# Side-chain swaps in a nanobody against a Halomonas LysR regulator

The target was a LysR-family transcriptional regulator from an unclassified Halomonas, possibly just one domain of it.

Target sequence: MTNIPTDLLRTFVTIKDLGGFTSAGELLGRSQPAISLQVKKLEEILNTKIFLRGSSLELTEDGEYLYESARNMLEINDQIIAKVKGDNVSGKVRLGIPNDFELAFLPKALRKLSRVYPNIIVEVD

Starting nanobody (numbered sequentially, not by an antibody scheme): QVQLVESGGALVQPGGSLRLSCAASGFISDTAVLRWYRQAPGKEREWVAGMTLAKDFSSYEDSVKGRFTISRDDARNTVYLQMNSLKPEDTAVYYCNVYDRKEYWGQGTQVTVSS

The two are predicted to dock like this:
């Protein structure tokens, strides 16, 4: 019956990750009052406080549970989108690369590849 | 599993600069969040700076904005905090933090700014 809008969860997680309402607003492209309103809506839906009084970064016990759970829910949400929207490419790829290329580019390239094609296994020789 | 080791903490005069390093062992995915916290004597730990790898986005606590810069060296798997124009109120133990499916903390490095 009760649904938690995922955008409220992303806002909450982003606040914790980036150290406050202002920094979350910067990333999410929203004003600080809009960010505050999203948190209030989330607390209303859950009928509990998620931040300690007088703190923008310290969570209540319910807030700590929500943070861990919300990150898991958002990860599943993103995996569903990746799987369904045609990120169905899978397989194993072997890369033969020089050491110079490995030191300069490989971590960034692997990071981008795993984001776009989560089902591809990359082996580096 | 990720292990984090900070270094670079020192005693400096006001107005000085330091660069803190956080060497990470193990793979850090592109959804990771990289953060620096600090804890002054007798105070609670506070967030200082954060960086998302996915969006290449950095953010800072108001009192350090413009003076501190968080960055990453992909090749060395190391996170940095460049601290300029240091003030006595920046004195604290600085902790590196990574969230990548789990939260990982370093041991901390002491920064002391004293005239």
């Amino acid at each position: 019956m009760t649904n938690i809008p995922t955008d409220l969860l992303r806002t909450f997680v982003t606040i914790k990750d980036l150290g406050g309402f202002t920094s979350a607003g910067e990333l999410l492209g929203r004003s600080q009052p809009a960010i505050s309103l999203q948190v209030k809506k989330l607390e209303e839906i859950l009928n509990t406080k998620i931040f300690l009084r007088g703190s923008s970064l310290e969570l209540t016990e319910d807030g700590e549970y929500l943070y861990e759970s919300a990150r898991n829910m958002l990860e599943i949400n993103d995996q569903i989108i990746a799987k369904v929207k045609g990120d169905n490419v899978s397989g194993k790829v072997r890369l033969g690369i020089p050491n110079d290329f490995e030191l300069a580019f490989l971590p960034k390239a692997l990071r981008k590849l795993s984001r776009v094609y989560p089902n591809i296994i990359v082996e580096v020789d | 599993q990720v292990q984090l080791v900070e270094s670079g903490g020192a005693l400096v005069q006001p107005g000085g600069s330091l660069r803190l390093s956080c060497a990470a062992s193990g793979f850090i995915s592109d959804t990771a969040v990289l953060r620096w916290y600090r804890q002054a004597p007798g105070k609670e730990r506070e967030w200082v700076a954060g960086m998302t790898l996915a969006k290449d986005f950095s953010s800072y606590e108001d009192s350090v904005k413009g003076r501190f810069t968080i960055s990453r060296d992909d090749a060395r798997n190391t996170v940095y905090l460049q601290m300029n124009s240091l003030k006595p109120e920046d004195t604290a133990v600085y902790y590196c933090n990574v969230y990548d499916r789990k939260e990982y903390w370093g041991q901390g490095t002491q920064v002391t700014v004293s005239s």

All structures and binding effects here were computed rather than measured.

## Trial 1

The first swaps were T to I at position 52 and F to Y at position 57, both in CDR2. The starting nanobody had no reliable pose, so neither old residue had known contacts.

The pair seemed to enhance predicted affinity, and this variant became the incumbent. I52 rested against target L18, and Y57 against L18 and L27. Covering these leucines with nonpolar surface probably helped, though the credit could not be divided.

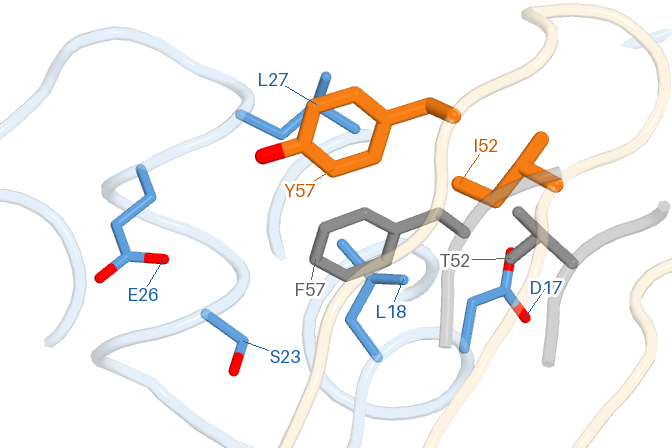
T52I and F57Y near target L18 and L27, with old side chains gray, new ones orange and target residues blue. The close-ups each come from a single predicted structure, whose polar contacts are dashed; the description keeps to bonds found in a majority of the models.

## Trial 2

Next came F to K at position 27 and R to F at position 35, in CDR1. F27 had no consistent contact. R35 formed a salt bridge with target D17 and hydrogen-bonded to its backbone and to Y67, while lying near the like-charged K16.

With both introduced, binding was predicted to weaken sharply, and no credible pose remained. Phenylalanine could supply none of the arginine's polar interactions, although losing F27 might also have disturbed the loop.

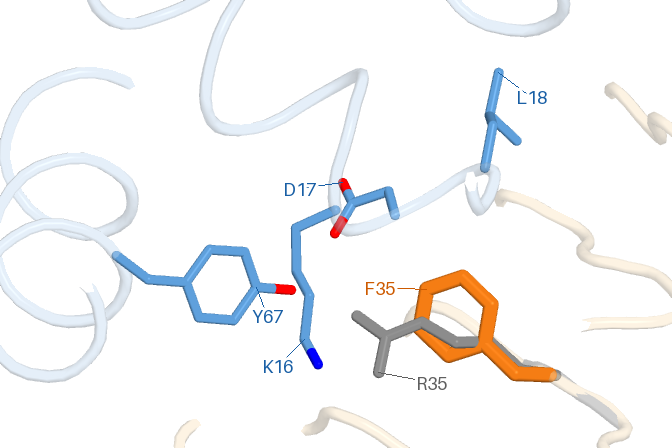
R35F beside target K16, D17 and Y67.

## Trial 3

This trial scored G to V at position 50 with Y back to F at position 57. G50 made no lasting contact, while Y57 lay on target L18 and L27.

The verdict was a large predicted loss, with no dependable pose. Valine may have crowded a spot with room only for glycine, or the tyrosine hydroxyl may have mattered in a way its contacts did not reveal.

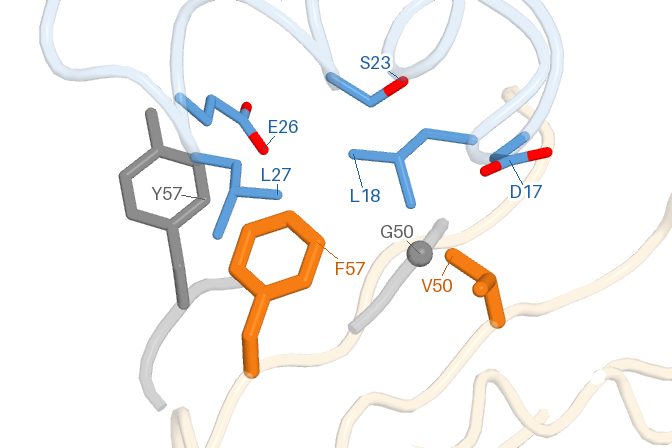
G50V and Y57F near target D17, L18 and L27.

## Trial 4

The swaps were T to R at position 31 and K to I at position 55. T31 made a backbone hydrogen bond to target R71, and K55 only grazed L27.

Together they appeared to raise predicted affinity, and both were kept. The pose shifted. R31 retained the backbone bond and added packing and a salt bridge with target E75, despite the nearby positive R115. I55 settled onto L27. Either match, charge to charge or nonpolar to nonpolar, could have explained the gain.

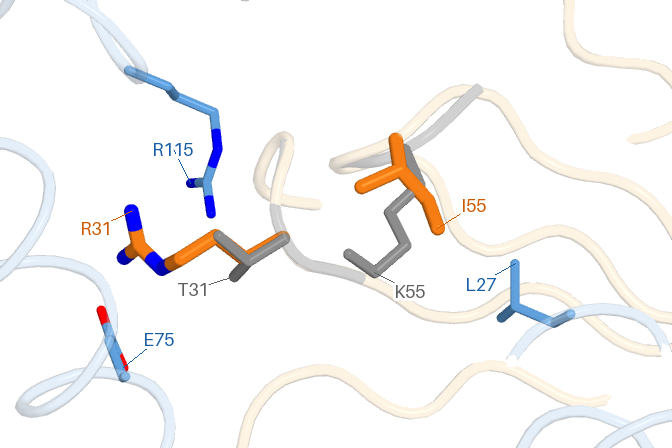
T31R and K55I with target L27, E75 and R115.

## Trial 5

A lone swap, Y to T at position 57, replaced the ring lying across target L18 and L27.

With threonine there, modelled binding became much weaker and the nanobody could no longer be placed reliably. Threonine was probably too short to span the leucines, and simply having a hydroxyl was not enough.

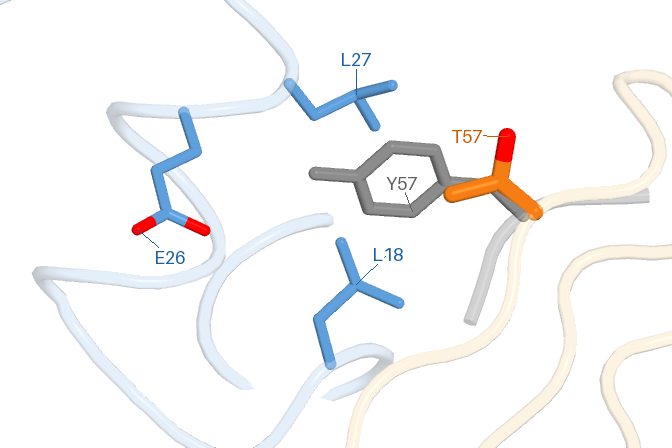
Y57T beside target L18, E26 and L27.

## Trial 6

This trial tested Y to Q at position 99, in CDR3, where the tyrosine packed against target Y67, E68 and R71.

The verdict was a predicted gain, making this the incumbent. Q99 still touched Y67 and R71 but not E68, and a salt bridge from binder E103 to target K16 disappeared. These lost contacts did not explain the gain. Perhaps a slimmer, polar side chain fitted this partly charged surface more comfortably.

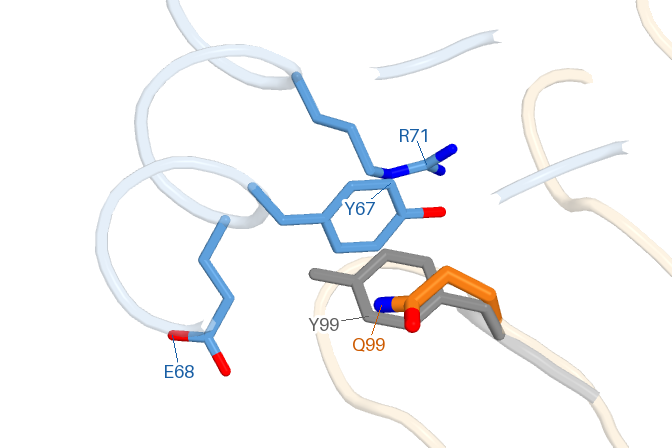
Y99Q with target Y67, E68 and R71.

## Trial 7

The swaps were V to H at position 33 and R to Q at position 35. V33 leaned on target D17, while R35 held D17 through charge and a backbone hydrogen bond, and also bonded to Y67.

The combination seemed to diminish predicted affinity severely, leaving no trustworthy pose. Glutamine can donate hydrogen bonds but lacks arginine's reach and charge. The bulkier histidine may also have crowded D17.

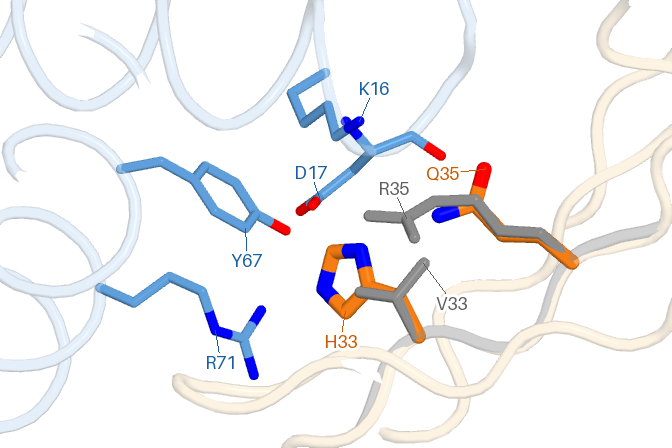
V33H and R35Q around target D17 and Y67.

## Trial 8

This trial combined R to K at position 31 with Q to L at position 99. In the incumbent, R31 made a backbone bond to target R71, packed on E75 and now had its salt bridge with D78. Q99 touched Y67 and R71.

With these introduced, binding was expected to fall steeply. K31 kept the backbone bond and packing but paired with E75 instead of D78, and L99 traded R71 for K16. Binder R35 lost its bonds to D17 and Y67, ending up bonded to the backbone of the like-charged K16. That indirect disruption was a likely cause, though either swap could have triggered it.

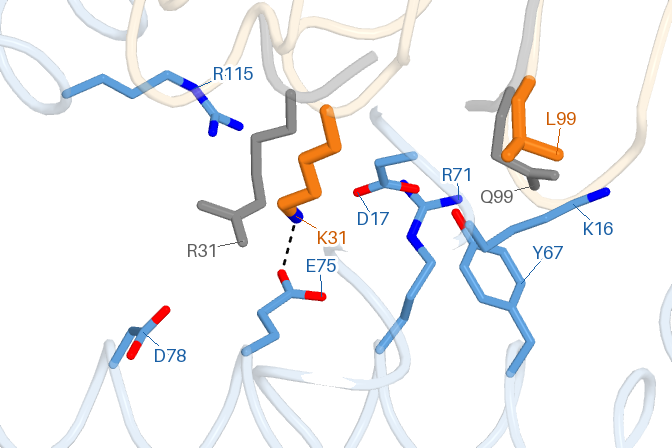
R31K and Q99L among target K16, D17, Y67, R71, E75 and D78.

## Trial 9

This trial scored A to Y at position 54 with S to A at position 59. A54 had no regular partner, while S59 touched target L18 and hydrogen-bonded to S23.

The verdict was a predicted gain, and both swaps were carried forward. Y54 hydrogen-bonded to target R10, packed against R115 and made a backbone hydrogen bond with it. A59 stayed on L18 without the S23 bond, and binder D100 gained a backbone bond to R71. Tyrosine suits arginines, offering a flat ring and a hydroxyl, so it plausibly contributed, but it was not tested alone.

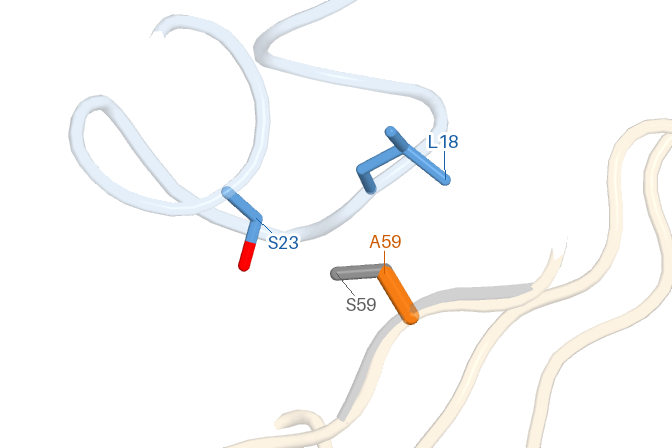
S59A beside target L18 and S23.

## Trial 10

The only swap was I to M at position 52, where isoleucine packed against target D17 and L18.

Methionine seemed to reduce predicted affinity. It kept L18 and reached L27 but left D17, and a new salt bridge between binder D30 and target R115 did not compensate. Isoleucine's stiffer, branched shape probably filled the space by D17 better.

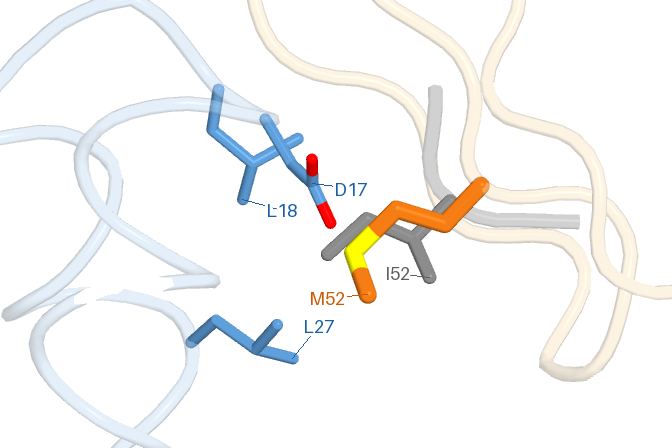
I52M with target D17, L18 and L27.

## Trial 11

Next were M to E at position 51 and Q back to Y at position 99. M51 had no persistent target contact, and Q99 lay against Y67 and R71.

With both in place, binding was predicted to weaken. E51 found no partner, and Y99 touched the same residues as glutamine. Binder R31 gained a salt bridge with E75 and moved away from R10, but D100 lost its bond to R71. The result agreed with trial 6, although a charge at the possibly inward-facing position 51 could also have hurt.

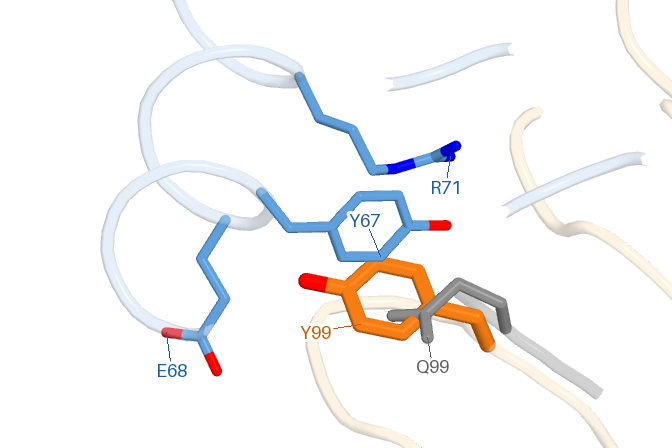
Q99Y beside target Y67, E68 and R71.

## Trial 12

This trial tested A to R at position 32 and Y to L at position 54. A32 just brushed target R71, while Y54 engaged R10 and R115.

The verdict was a heavy predicted loss. The pose moved, L54 had no stable contact, and R32 still only skimmed R71. Binder R31 lost its D78 salt bridge, and Q99 came off R71. Losing the tyrosine's interactions and placing a positive charge near R71 were both plausible causes.

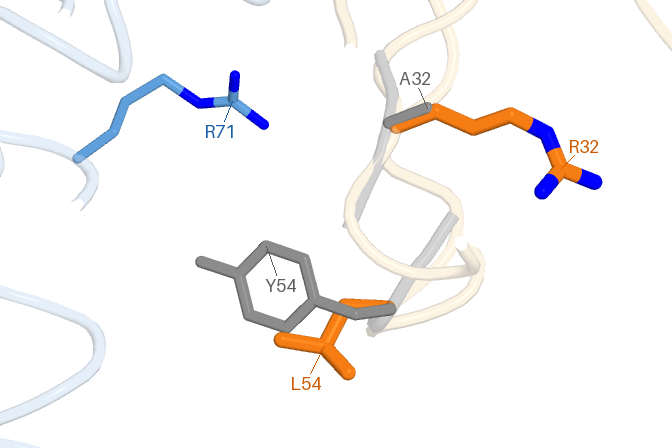
A32R and Y54L, shown with target R71.

## Trial 13

The swap was D to S at position 30, whose aspartate made only glancing contact with target R111 and R115.

It seemed to leave predicted affinity about intact, and the incumbent stayed. S30 had no consistent contact. Despite the neighboring arginines, the negative charge apparently contributed little.

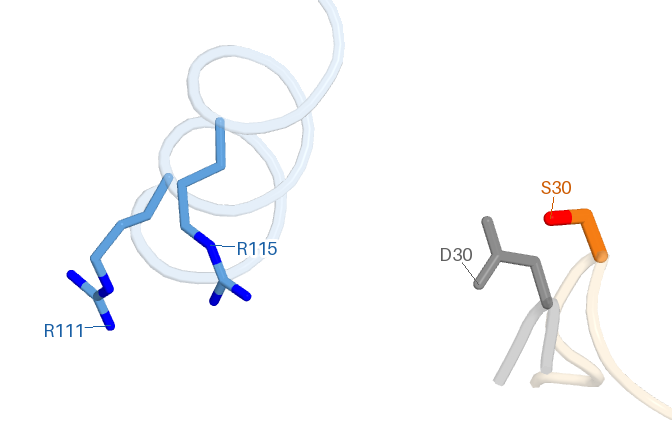
D30S near target R111 and R115.

## Trial 14

This trial paired D to T at position 30 with Y to Q at position 57. D30 sat at the fringe of target R111 and R115, and Y57 covered L18 and L27.

With these introduced, modelled binding dropped sharply. The pose shifted, T30 found no steady partner, and Q57 kept L27 but lost L18. Since position 30 had tolerated serine, removing the ring at 57 was the likelier cause.

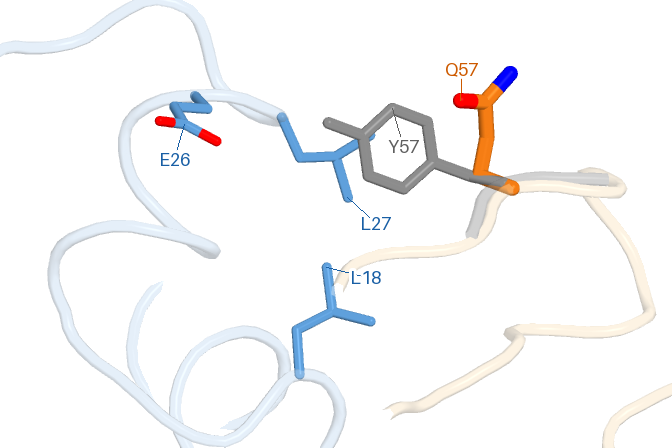
Y57Q with target L18, E26 and L27.

## Trial 15

This trial scored G to R at position 50 alone. In the incumbent, the glycine lightly touched target L18.

The verdict was a large predicted loss, without a convincing pose. Together with trial 3, this suggested that the target sat too close here to admit a sizable side chain.

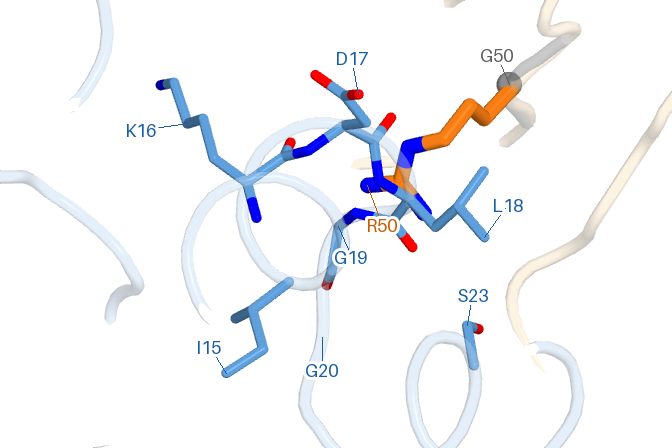
G50R against the target stretch from I15 to G20, with S23 nearby.

## Trial 16

The swaps were I to V at position 52 and Y to M at position 54. I52 contacted target D17 and L18, and Y54 contacted R10 and R115.

The pair seemed to diminish predicted affinity greatly. V52 kept only L18, and M54 made no lasting contact. Binder R31 gained an E75 salt bridge and left R10, without rescuing the design. Either swap could have been responsible: valine lost D17, as methionine had in trial 10, and position 54 lost its partners, as in trial 12.

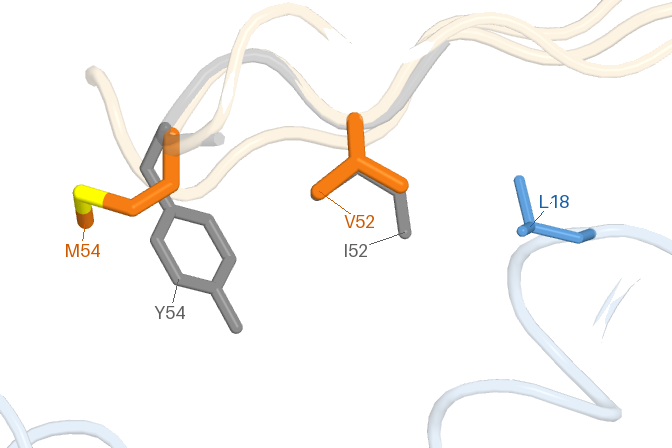
I52V and Y54M, shown with target L18.

## Trial 17

The swaps were R to Y at position 35 and Y to R at position 57. R35 bonded to target D17 and Y67, while Y57 lay over L18 and L27.

With the two exchanged, binding was predicted to be far weaker, and no reliable pose emerged. Both placements looked mismatched, removing the positive charge from an aspartate and putting one against leucines.

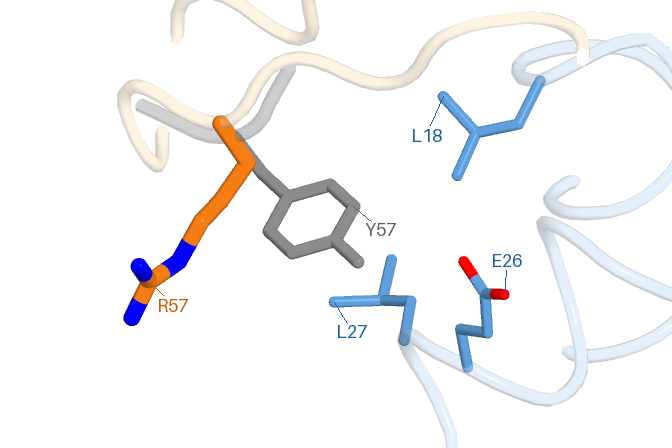
Y57R beside target L18, E26 and L27.

## The best design and what the target wanted

The best design came from trial 9, carrying R31, I52, Y54, I55, Y57, A59 and Q99. It was predicted to bind far better than the start, with a moderately confident interface.

Final sequence: QVQLVESGGALVQPGGSLRLSCAASGFISDRAVLRWYRQAPGKEREWVAGMILYIDYSAYEDSVKGRFTISRDDARNTVYLQMNSLKPEDTAVYYCNVQDRKEYWGQGTQVTVSS

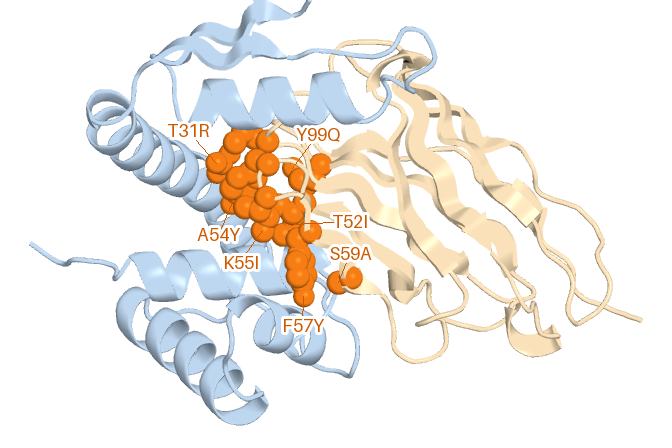
The final complex, with the target pale blue, the binder pale orange and side chains differing from the start as orange spheres.

The predictions favored nonpolar cover for target L18 and L27, supplied by binder W47, I52, I55, Y57 and A59. Single swaps supported isoleucine over methionine at 52, tyrosine over threonine at 57, and glycine over arginine at 50.

Around that patch, they favored matched polar groups: binder R35 on target D17 and Y67, R31 by E75 and D78, Y54 against R10 and R115, and Q99 against Y67 and R71. Of these, only Q99 was tested alone. Binder D56, K65 and D74 also formed modelled salt bridges with target K108, E26 and R111, respectively, but were never varied. Position 30 tolerated serine.

The predictions argued against adding bulk at 50, removing the ring at 57, or replacing R35 or Y54. They also cautioned against chasing extra salt bridges, since several variants gained one and still fared worse.